# Mutations at a nanobody interface with a Synechococcus phosphatase

A phenylalanine on a helix, surrounded by several binder side chains, is the most distinctive residue of this site on 2-hydroxy-3-keto-5-methylthiopentenyl-1-phosphate phosphatase from Synechococcus elongatus. The binder is a 124-residue nanobody (VHH). All structures and binding effects described here come from calculation, not experiment.

Target sequence: MADRTPAQAVFCDFDGTITTEDTFVRVLEAFAPEAWAAVCDDLFAFRISLRQSIRQVMATIPCDRLPEMQALVATYPVRSGFVELLDDLEARNIPFYVVSGGLRCLVEAVLHPWRSRLAGLYAAEVDLSGPTIQVYSDFESDQELVAKVQVLDKVGASQAIAIGDSITDVNLGMAADLVFARPHLADYLRDRGKQSLPWDSFHDVRQELQRRWSRH

Starting design: QVQLVESGGGMVQPGGSLRLSCAASGFDFSSYVMSWVRRAPGKGPEWVSTISDRGSITSYADSVKGRFTISRDNAKNTLYLQMNSLKPEDTALYYCTAILLKDLLFGPPGLIYWGQGTQVTVSS

Backbone model:
């Protein structure tokens, strides 16, 4: 991990952004189906409550299931243009950071082929010392399991570029200088007076960045 | 632009059937939890049914269990509600709604997208 302050840096969400699937949800469905269904019943009946319900669901999963969870998420493809974006950023010496509300061990299982090409990977952690999986994060805030803006602040780039899809990316997007947002995130940012750039695949991100780099 | 467009409403006799559709565009349909919500004359909104992003989990209000079936076709970006054994109390404006699954998991109200609604009238 670099100690230097870069001129530009990219901070990119994982689930729903690098992957087209929410791989964390697929794990909950496969490995804790009853606990997951109970949380979904409460959520679906508009009994909105429990951000912490994910910790409750994970705590029902024995620690020895973790390798199977990693094997599952490793089967999910990355979004079109991801590798090409990494190529474009490397050619310009722009570091790429992954910032995820999911579990590091699961994110790394998907991104293993490209891990050395990432300047950093920040995600929630697991404590496996007991019988079941316990989740924690060094970047937790009152509202977020992983407060992605803390990562942006730690890196301290002159221009921060955020790429995201959901409410988990709002604080990162408000803090970044440039934000690529899928429609749901774009709506949240617009409601807060923040402009964002639309994107569907990483090729859209690449085209816009190349346009901006060409302008001087 | 997010759009949800319901269709398939109409007038039907008690005991009849209707199939509602909701065509979605402007967002990644397969990442969203989809619901039907209805509003009867003179009443507030009533949740009818919800289906998970992959369709693996469905949930129903007690008043419609066994009579209504929610389904989705993610390849066609379309949500459905098959309504059988219709009763006069099912008369309402039926709305399609969408919320990103990740937003549901983080608690307080995320943005919910709503359609314009389709009218279902059950009468003799």
């Amino acid at each position: 991990m670099a100690d230097r302050t870069p001129a530009q840096a990219v901070f990119c969400d994982f689930d729903g952004t690098i992957t087209t699937e929410d791989t964390f949800v697929r794990v909950l469905e496969a490995f804790a189906p009853e606990a997951w269904a109970a949380v979904c019943d409460d959520l679906f009946a508009f009994r909105i409550s429990l951000r912490q319900s994910i910790r409750q669901v994970m705590a029902t999963i024995p620690c020895d299931r973790l390798p199977e969870m990693q094997a599952l998420v490793a089967t999910y493809p990355v979004r079109s243009g991801f590798v090409e974006l990494l190529d474009d950023l490397e050619a310009r010496n722009i570091p790429f950071y992954v910032v995820s509300g999911g579990l590091r061990c699961l994110v790394e299982a998907v991104l293993h082929p490209w891990r050395s090409r990432l300047a950093g990977l920040y995600a929630a952690e697991v404590d496996l010392s007991g019988p079941t999986i316990q989740v924690y994060s060094d970047f937790e805030s009152d509202q977020e399991l992983v407060a992605k803006v803390q990562v942006l602040d730690k890196v301290g780039a002159s221009q921060a570029i955020a790429i995201g899809d959901s409410i988990t990316d709002v604080n990162l997007g408000m803090a970044a200088d440039l934000v690529f947002a899928r429609p749901h995130l774009a709506d949240y940012l617009r409601d807060r007076g923040k402009q964002s750039l639309p994107w569907d695949s990483f090729h859209d991100v690449r085209q816009e960045l190349q346009r901006r780099w060409s302008r001087h | 632009q997010v759009q949800l467009v319901e269709s398939g409403g109409g007038m039907v006799q008690p005991g009849g059937s209707l199939r509602l559709s909701c065509a979605a565009s402007g967002f990644d349909f397969s990442s969203y939890v989809m619901s039907w919500v209805r509003r009867a004359p003179g009443k507030g909104p009533e949740w009818v049914s919800t289906i998970s992003d992959r369709g693996s989990i469905t949930s129903y209000a007690d008043s419609v269990k066994g009579r209504f079936t929610i389904s989705r076709d993610n390849a066609k970006n379309t949500l459905y509600l098959q309504m059988n054994s219709l009763k006069p109390e099912d008369t309402a404006l039926y709305y399609c709604t969408a919320i990103l699954l990740k937003d549901l998991l983080f608690g307080p109200p995320g943005l919910i997208y709503w359609g314009q609604g389709t009218q279902v009238t059950v009468s003799s």

Numbering is sequential along each chain and follows no antibody scheme. In the starting model, that phenylalanine, target Phe44, meets binder Val33, Thr50, Ser52, Ile57, Ser59 and Leu104. The binder's CDR2 loop forms salt bridges with target Glu21 and Arg26, while CDR3 reaches target Asp13, Asp165 and the stretch from His184 to Tyr188. Each design mutates the working design, the best one so far, which is initially the starting sequence.

(1) Leu101Tyr/Asp103Leu/Ile112Trp gives a large predicted loss. Before mutation, binder Leu101 rests against target Val25, and binder Ile112 grazes target Phe46. Binder Asp103 hydrogen-bonds to target His184, Tyr188 and the Ile167 backbone, which a leucine side chain cannot do. The variant has no reliable pose, however, and the loss cannot be assigned to any one of these CDR3 mutations.

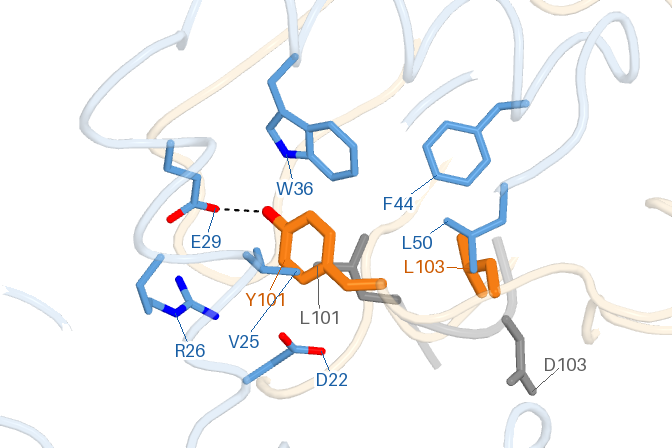
Asp103Leu and Leu101Tyr are shown with old side chains in gray, new ones in orange, and target residues including Val25, Trp36 and Phe44 in blue. Each close-up shows one of several predicted models, with close polar atoms joined by dashes; only those that persist from model to model count as bonds in the text.

(2) With Asp28Ser/Lys102Tyr/Phe106Leu, predicted affinity decreases. The mutations remove two charges that form salt bridges: CDR1 Asp28 pairs with target Arg182, and CDR3 Lys102 with target Asp13 and Asp165. They also shrink the side chain lying against target Thr168. Lost charge pairing is a plausible cause, but the new contacts cannot be modelled with confidence.

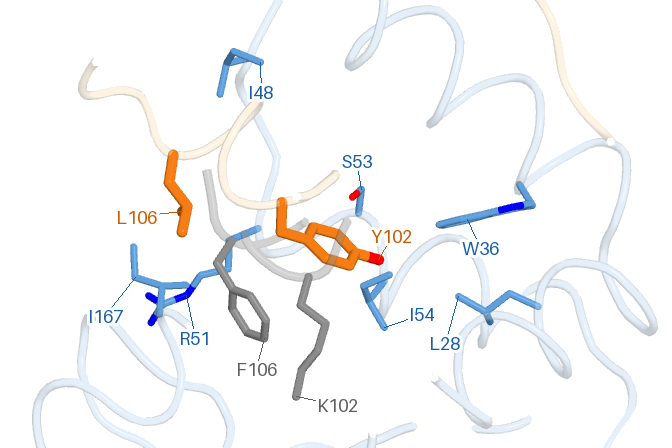
Lys102Tyr and Phe106Leu are overlaid on the earlier pose, with target residues including Trp36, Arg51, Ile54 and Ile167.

(3) Leu105Gly improves the modelled interface and is carried forward. This CDR3 leucine lies against target Trp36, whereas glycine only brushes target Phe46, Ile48 and Ser49. Binder Ile99 gains packing with target Phe46, and binder Tyr113 loses packing with target Asp187. Glycine may let the loop settle differently, though the contacts do not clearly explain the gain.

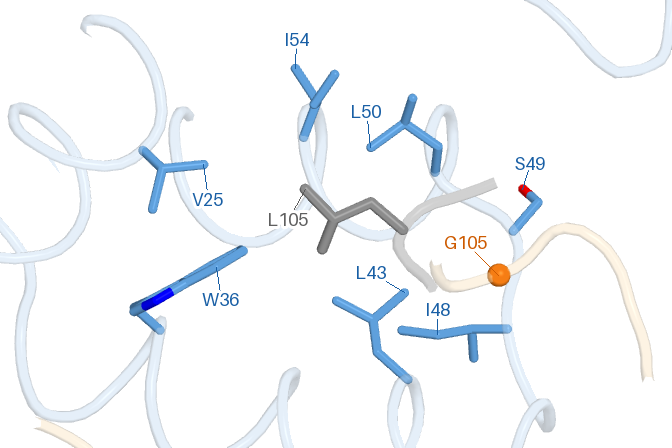
Leu105Gly is shown with target residues including Trp36, Ile48 and Ser49.

(4) Gly105Leu/Leu111Tyr/Ile112Ala brings a predicted gain and becomes the working design. The restored Leu105 meets target Trp36, Leu43 and Ile54. Binder Tyr111 packs against target Tyr188, as leucine does, and adds hydrogen bonds to target Asp191 and the Asp187 backbone. Binder Ala112 gives up packing with target Phe46, while framework Trp47 comes against target Phe44 and Ala45. The added hydrogen bonds may help, but this design does not separate the three mutations.

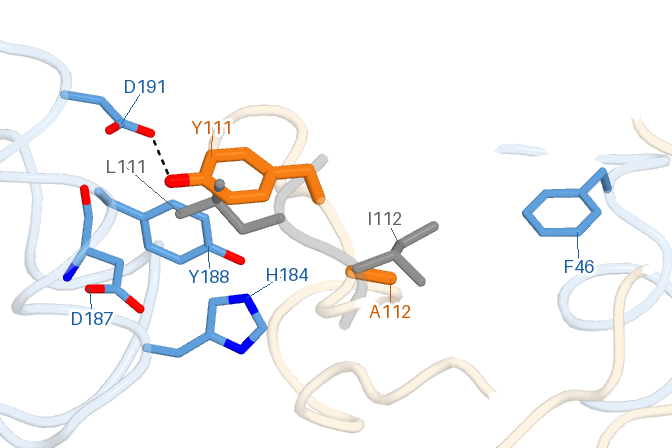
Leu111Tyr and Ile112Ala appear beside target Phe46, His184, Asp187, Tyr188 and Asp191.

(5) The modelled interface deteriorates sharply with Thr50Ile/Leu100Thr/Pro108Asn. Binder position 50 still touches target Phe44. In CDR3, however, Leu100 packs against target Ser166 and Pro108 against target Ile167, and neither polar replacement holds a stable contact. That lost packing may underlie the result.

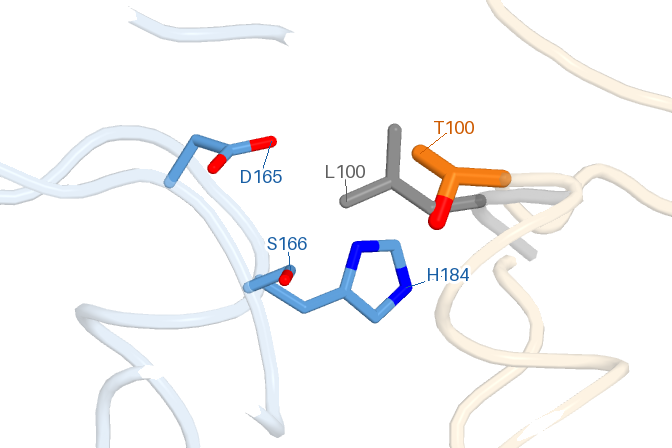
Leu100Thr is shown with target Asp165, Ser166 and His184.

(6) Thr50Tyr decreases predicted affinity. The larger CDR2 side chain keeps its contact with target Phe44, reaches target Cys40 and hydrogen-bonds to target Asp41. Meanwhile, binder Ser52 leaves target Phe44 and binder Tyr32 leaves target His184. The ring appears to win local contacts at the expense of the fit elsewhere.

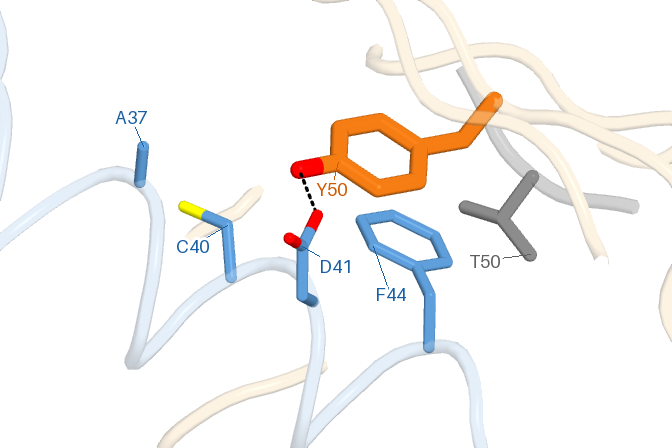
Thr50Tyr is drawn with target Ala37, Cys40, Asp41 and Phe44.

(7) Leu100Asn produces a large predicted loss. In place of leucine's packing against target Ser166, asparagine only skims target Asp165, Ser166 and His184. Hydrogen bonds from binder Tyr32 and Tyr113 also change. Because the two side chains are similar in size, the result suggests that this position needs nonpolar bulk, consistent with design 5.

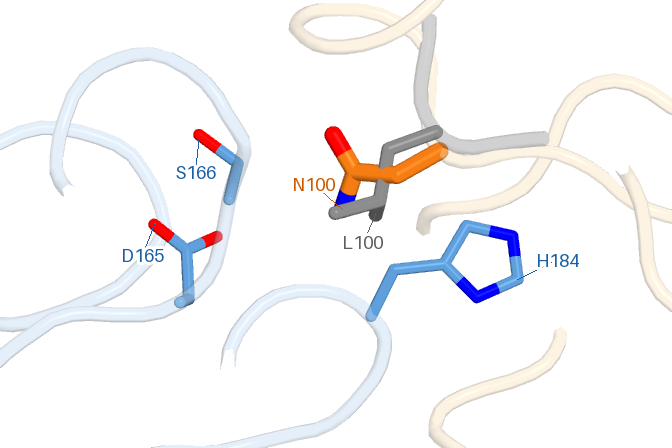
Leu100Asn appears with target Asp165, Ser166 and His184.

(8) Predicted affinity decreases steeply with Lys102Tyr alone. The lysine forms salt bridges with target Asp13 and Asp165 and hydrogen-bonds to the target Asp15 backbone. Tyrosine fits against target Asp15, Asp22, Ser166 and Thr168 but makes none of those bonds. In so acidic a pocket, neutral packing is probably a poor substitute for a positive charge.

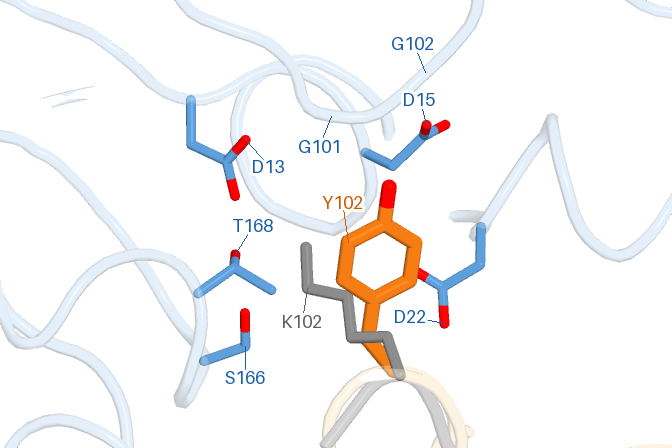
Lys102Tyr is shown among target residues including Asp13, Asp15, Asp22, Ser166 and Thr168.

(9) Asp53Tyr/Ile99Ser/Pro109Trp leads to a large predicted loss. CDR2 Asp53 pairs with target Arg26, although it also lies near the like-charged target Glu29. The two CDR3 residues make only glancing contact before mutation. Removing the salt bridge may be costly, but no dependable pose emerges to explain the result.

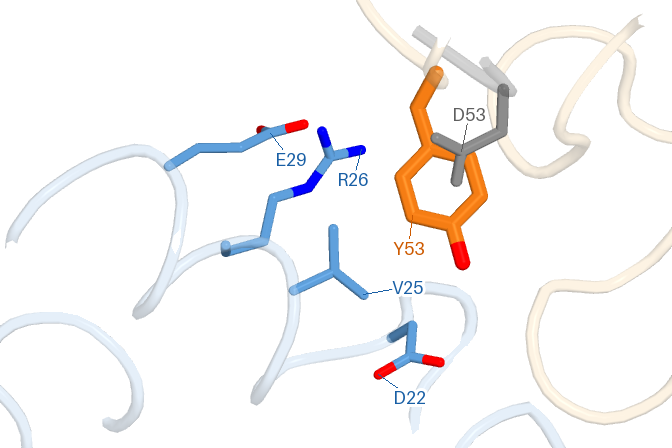
Asp53Tyr is drawn with target Asp22, Val25, Arg26 and Glu29.

(10) With Tyr111Ile, the modelled interface deteriorates. Isoleucine retains packing against target Tyr188 and a main-chain hydrogen bond to target His184. The hydrogen bonds to target Asp187, Tyr188 and Asp191 disappear, and binder Tyr32 loses its hold on target His184. In this pose, tyrosine's reach and hydroxyl seem to offer more than hydrophobic contact alone.

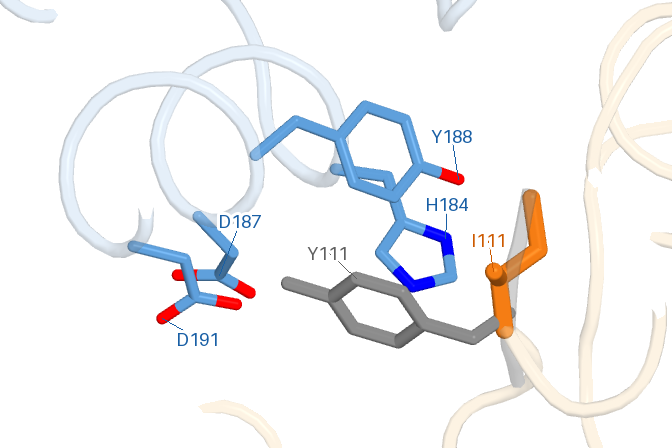
Tyr111Ile is shown with target His184, Asp187, Tyr188 and Asp191.

(11) Asp28Ser/Leu100Arg/Tyr111Phe gives a predicted loss. Binder position 28 scarcely reaches target Arg182 before or after. Binder Arg100 trades packing against target Ser166 for salt bridges with target Asp22 and Asp165. Binder Phe111 stays against target Tyr188 but makes none of the tyrosine's hydrogen bonds. The new salt bridges apparently fail to offset what is lost, although the individual effects are unresolved.

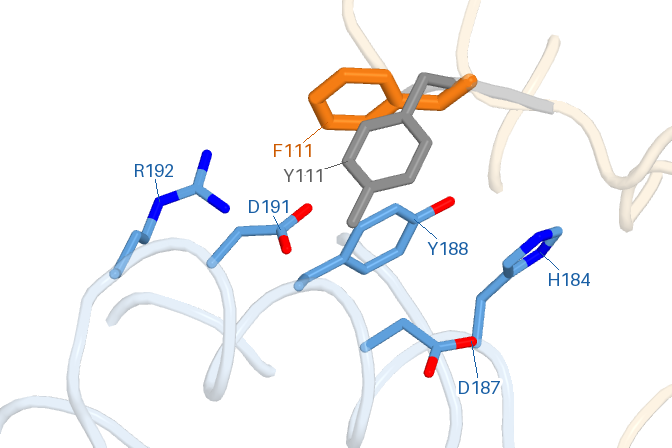
Tyr111Phe appears beside target His184, Asp187, Tyr188, Asp191 and Arg192.

(12) Gly26Tyr/Phe106Lys/Pro108Leu markedly decreases predicted affinity. CDR3 Phe106 lies against target Phe24, Ile54 and Thr168, a largely nonpolar surface where lysine finds no lasting contact. Binder Leu108 only grazes target Ile167, against which the proline packs, and CDR1 Tyr26 has no consistent partner. Exchanging a well-packed ring for a charge is a likely contributor.

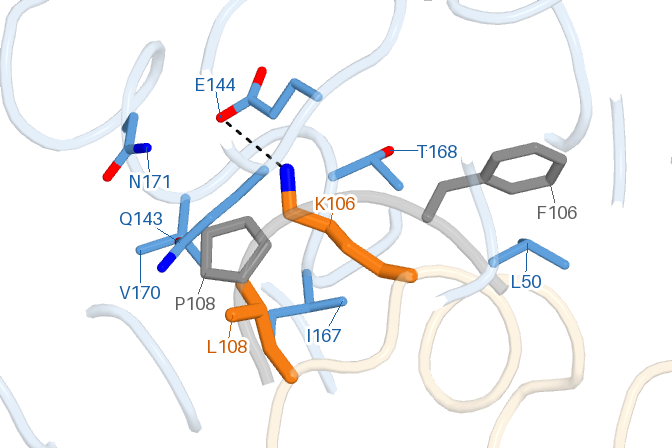
Phe106Lys and Pro108Leu are shown with target residues including Leu50, Glu144, Ile167 and Thr168.

(13) A large predicted loss follows Tyr32Leu. This CDR1 tyrosine both packs against and hydrogen-bonds to target His184, whereas leucine keeps no stable contact. Binder Tyr111 and Tyr113 also lose hydrogen bonds to that histidine, suggesting that the three tyrosines support one another in this pose.

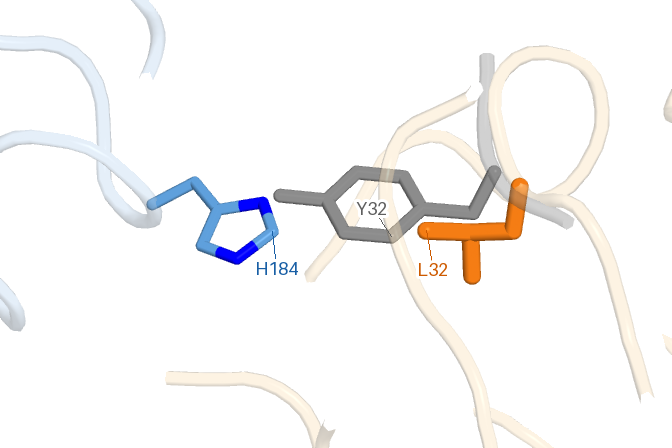
Tyr32Leu is drawn with target His184.

(14) Tyr113Leu makes the modelled interface deteriorate greatly. At the end of CDR3, the tyrosine hydrogen-bonds to target Asp187 and the backbone of target Pro183 and His184, and it packs against His184 and Asp187. Leucine preserves only the His184 packing, and binder Tyr32 loses its hydrogen bond there too. This polar patch again appears to favor a ring with a hydroxyl.

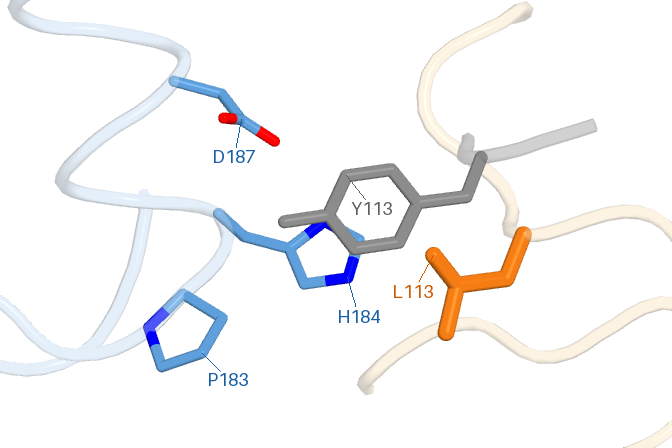
Tyr113Leu is shown with target Pro183, His184 and Asp187.

(15) With Gly107Arg, predicted affinity decreases strongly. The CDR3 glycine hardly meets the target, while arginine lies along target Phe46, Arg47 and Ile48 and hydrogen-bonds to the backbone there. However, binder Trp47 and Ser52 both leave target Phe44. Accommodating the long side chain may pull the binder off that patch.

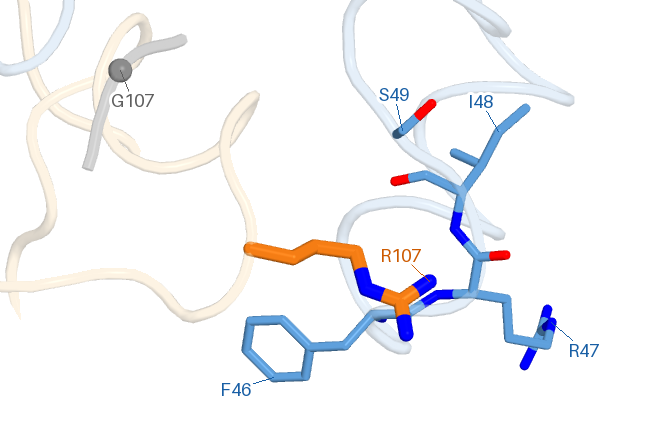
Gly107Arg is shown with target Phe46, Arg47, Ile48 and Ser49, the old binder overlaid on the new pose.

(16) Pro109Glu increases predicted affinity and enters the working design. Both residues touch target Ile167 only lightly, so direct contact does not explain the gain. The pose shifts, and target Asp41 acquires a salt bridge with framework Lys65 and a hydrogen bond with the framework Tyr60 backbone. Binder Lys102 adds packing against target Thr168, while binder Tyr32 leaves target His184 and binder Ser52 leaves target Phe44. The benefit of this CDR3 mutation probably comes through the repositioning.

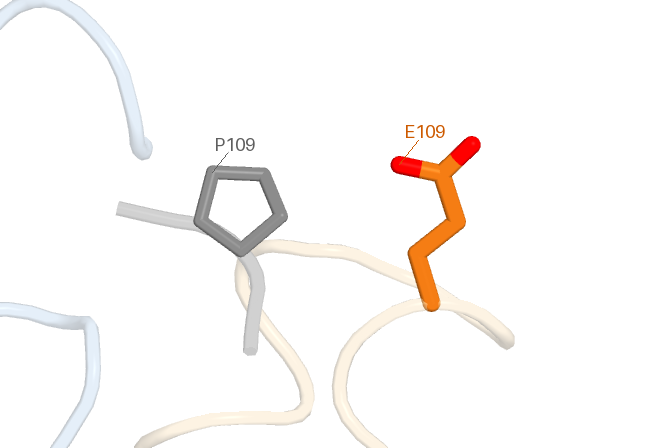
Pro109Glu is shown with the old binder overlaid on the new pose and no target residue near enough to draw.

(17) Leu105Tyr/Phe106Leu/Gly110Leu results in a predicted loss. Binder Tyr105 keeps the contacts with target Leu50 and Arg51, exchanges target Ser141 for Glu144 and Thr168, and adds a main-chain hydrogen bond with Arg51. Binder Leu106 loses target Thr168, and binder Leu110 gains target Phe46. Elsewhere, binder Trp47 leaves target Phe44 and Ala45, and binder Ser59 stops packing against target Asp41. Those losses may outweigh the added CDR3 contacts.

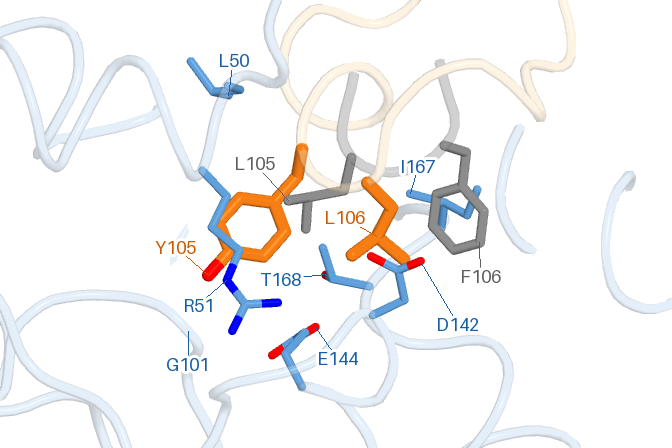
Leu105Tyr and Phe106Leu appear with target residues including Leu50, Arg51, Glu144, Ile167 and Thr168.

The best design overall is design 16, a large predicted gain over the start. It carries Pro109Glu/Leu111Tyr/Ile112Ala, with position 105 restored to leucine, and its interface is modelled with confidence.

Final design: QVQLVESGGGMVQPGGSLRLSCAASGFDFSSYVMSWVRRAPGKGPEWVSTISDRGSITSYADSVKGRFTISRDNAKNTLYLQMNSLKPEDTALYYCTAILLKDLLFGPEGYAYWGQGTQVTVSS

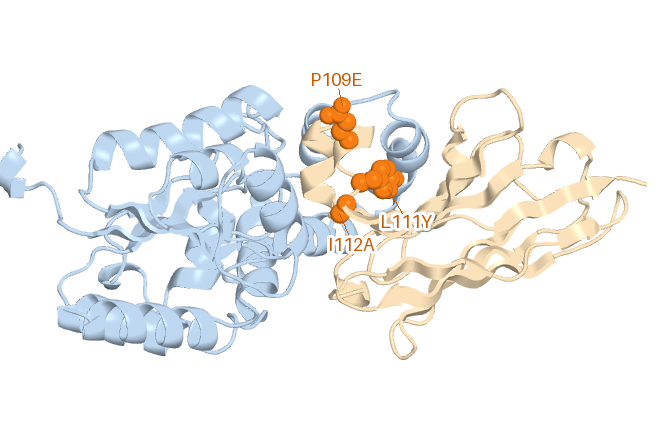
The final complex is shown with the target in pale blue, the binder in pale orange and the side chains that differ from the start as orange spheres.

The predictions favor a binder that places a positive charge, Lys102, against target Asp13 and Asp165 and flanks it with nonpolar side chains. Leucine is preferred at binder position 100. In the final pose, binder Leu101, Leu104 and Leu105 cover target Val25, Trp36, Leu43 and Leu50, and binder Phe106 meets target Leu145 and Ile167. Binder Val33, Trp47 and a compact Thr50 gather around target Phe44, with framework Lys65 pairing with target Asp41. Binder Asp53 and Asp103 keep polar contacts with target Arg26 and the Ile167 backbone, respectively, although neither is mutated alone.

Tyrosine is favored over the aliphatic replacements tried at binder positions 32, 111 and 113, around target His184. That evidence comes from the earlier pose: after the shift that accompanies the favored Glu109, Tyr32 disengages and Tyr111 moves to target Phe46. The predictions argue against replacing the charge at binder position 102 with a ring, making position 100 polar, or putting bulky side chains at positions 50 and 107, where new local contacts come with lost packing around target Phe44.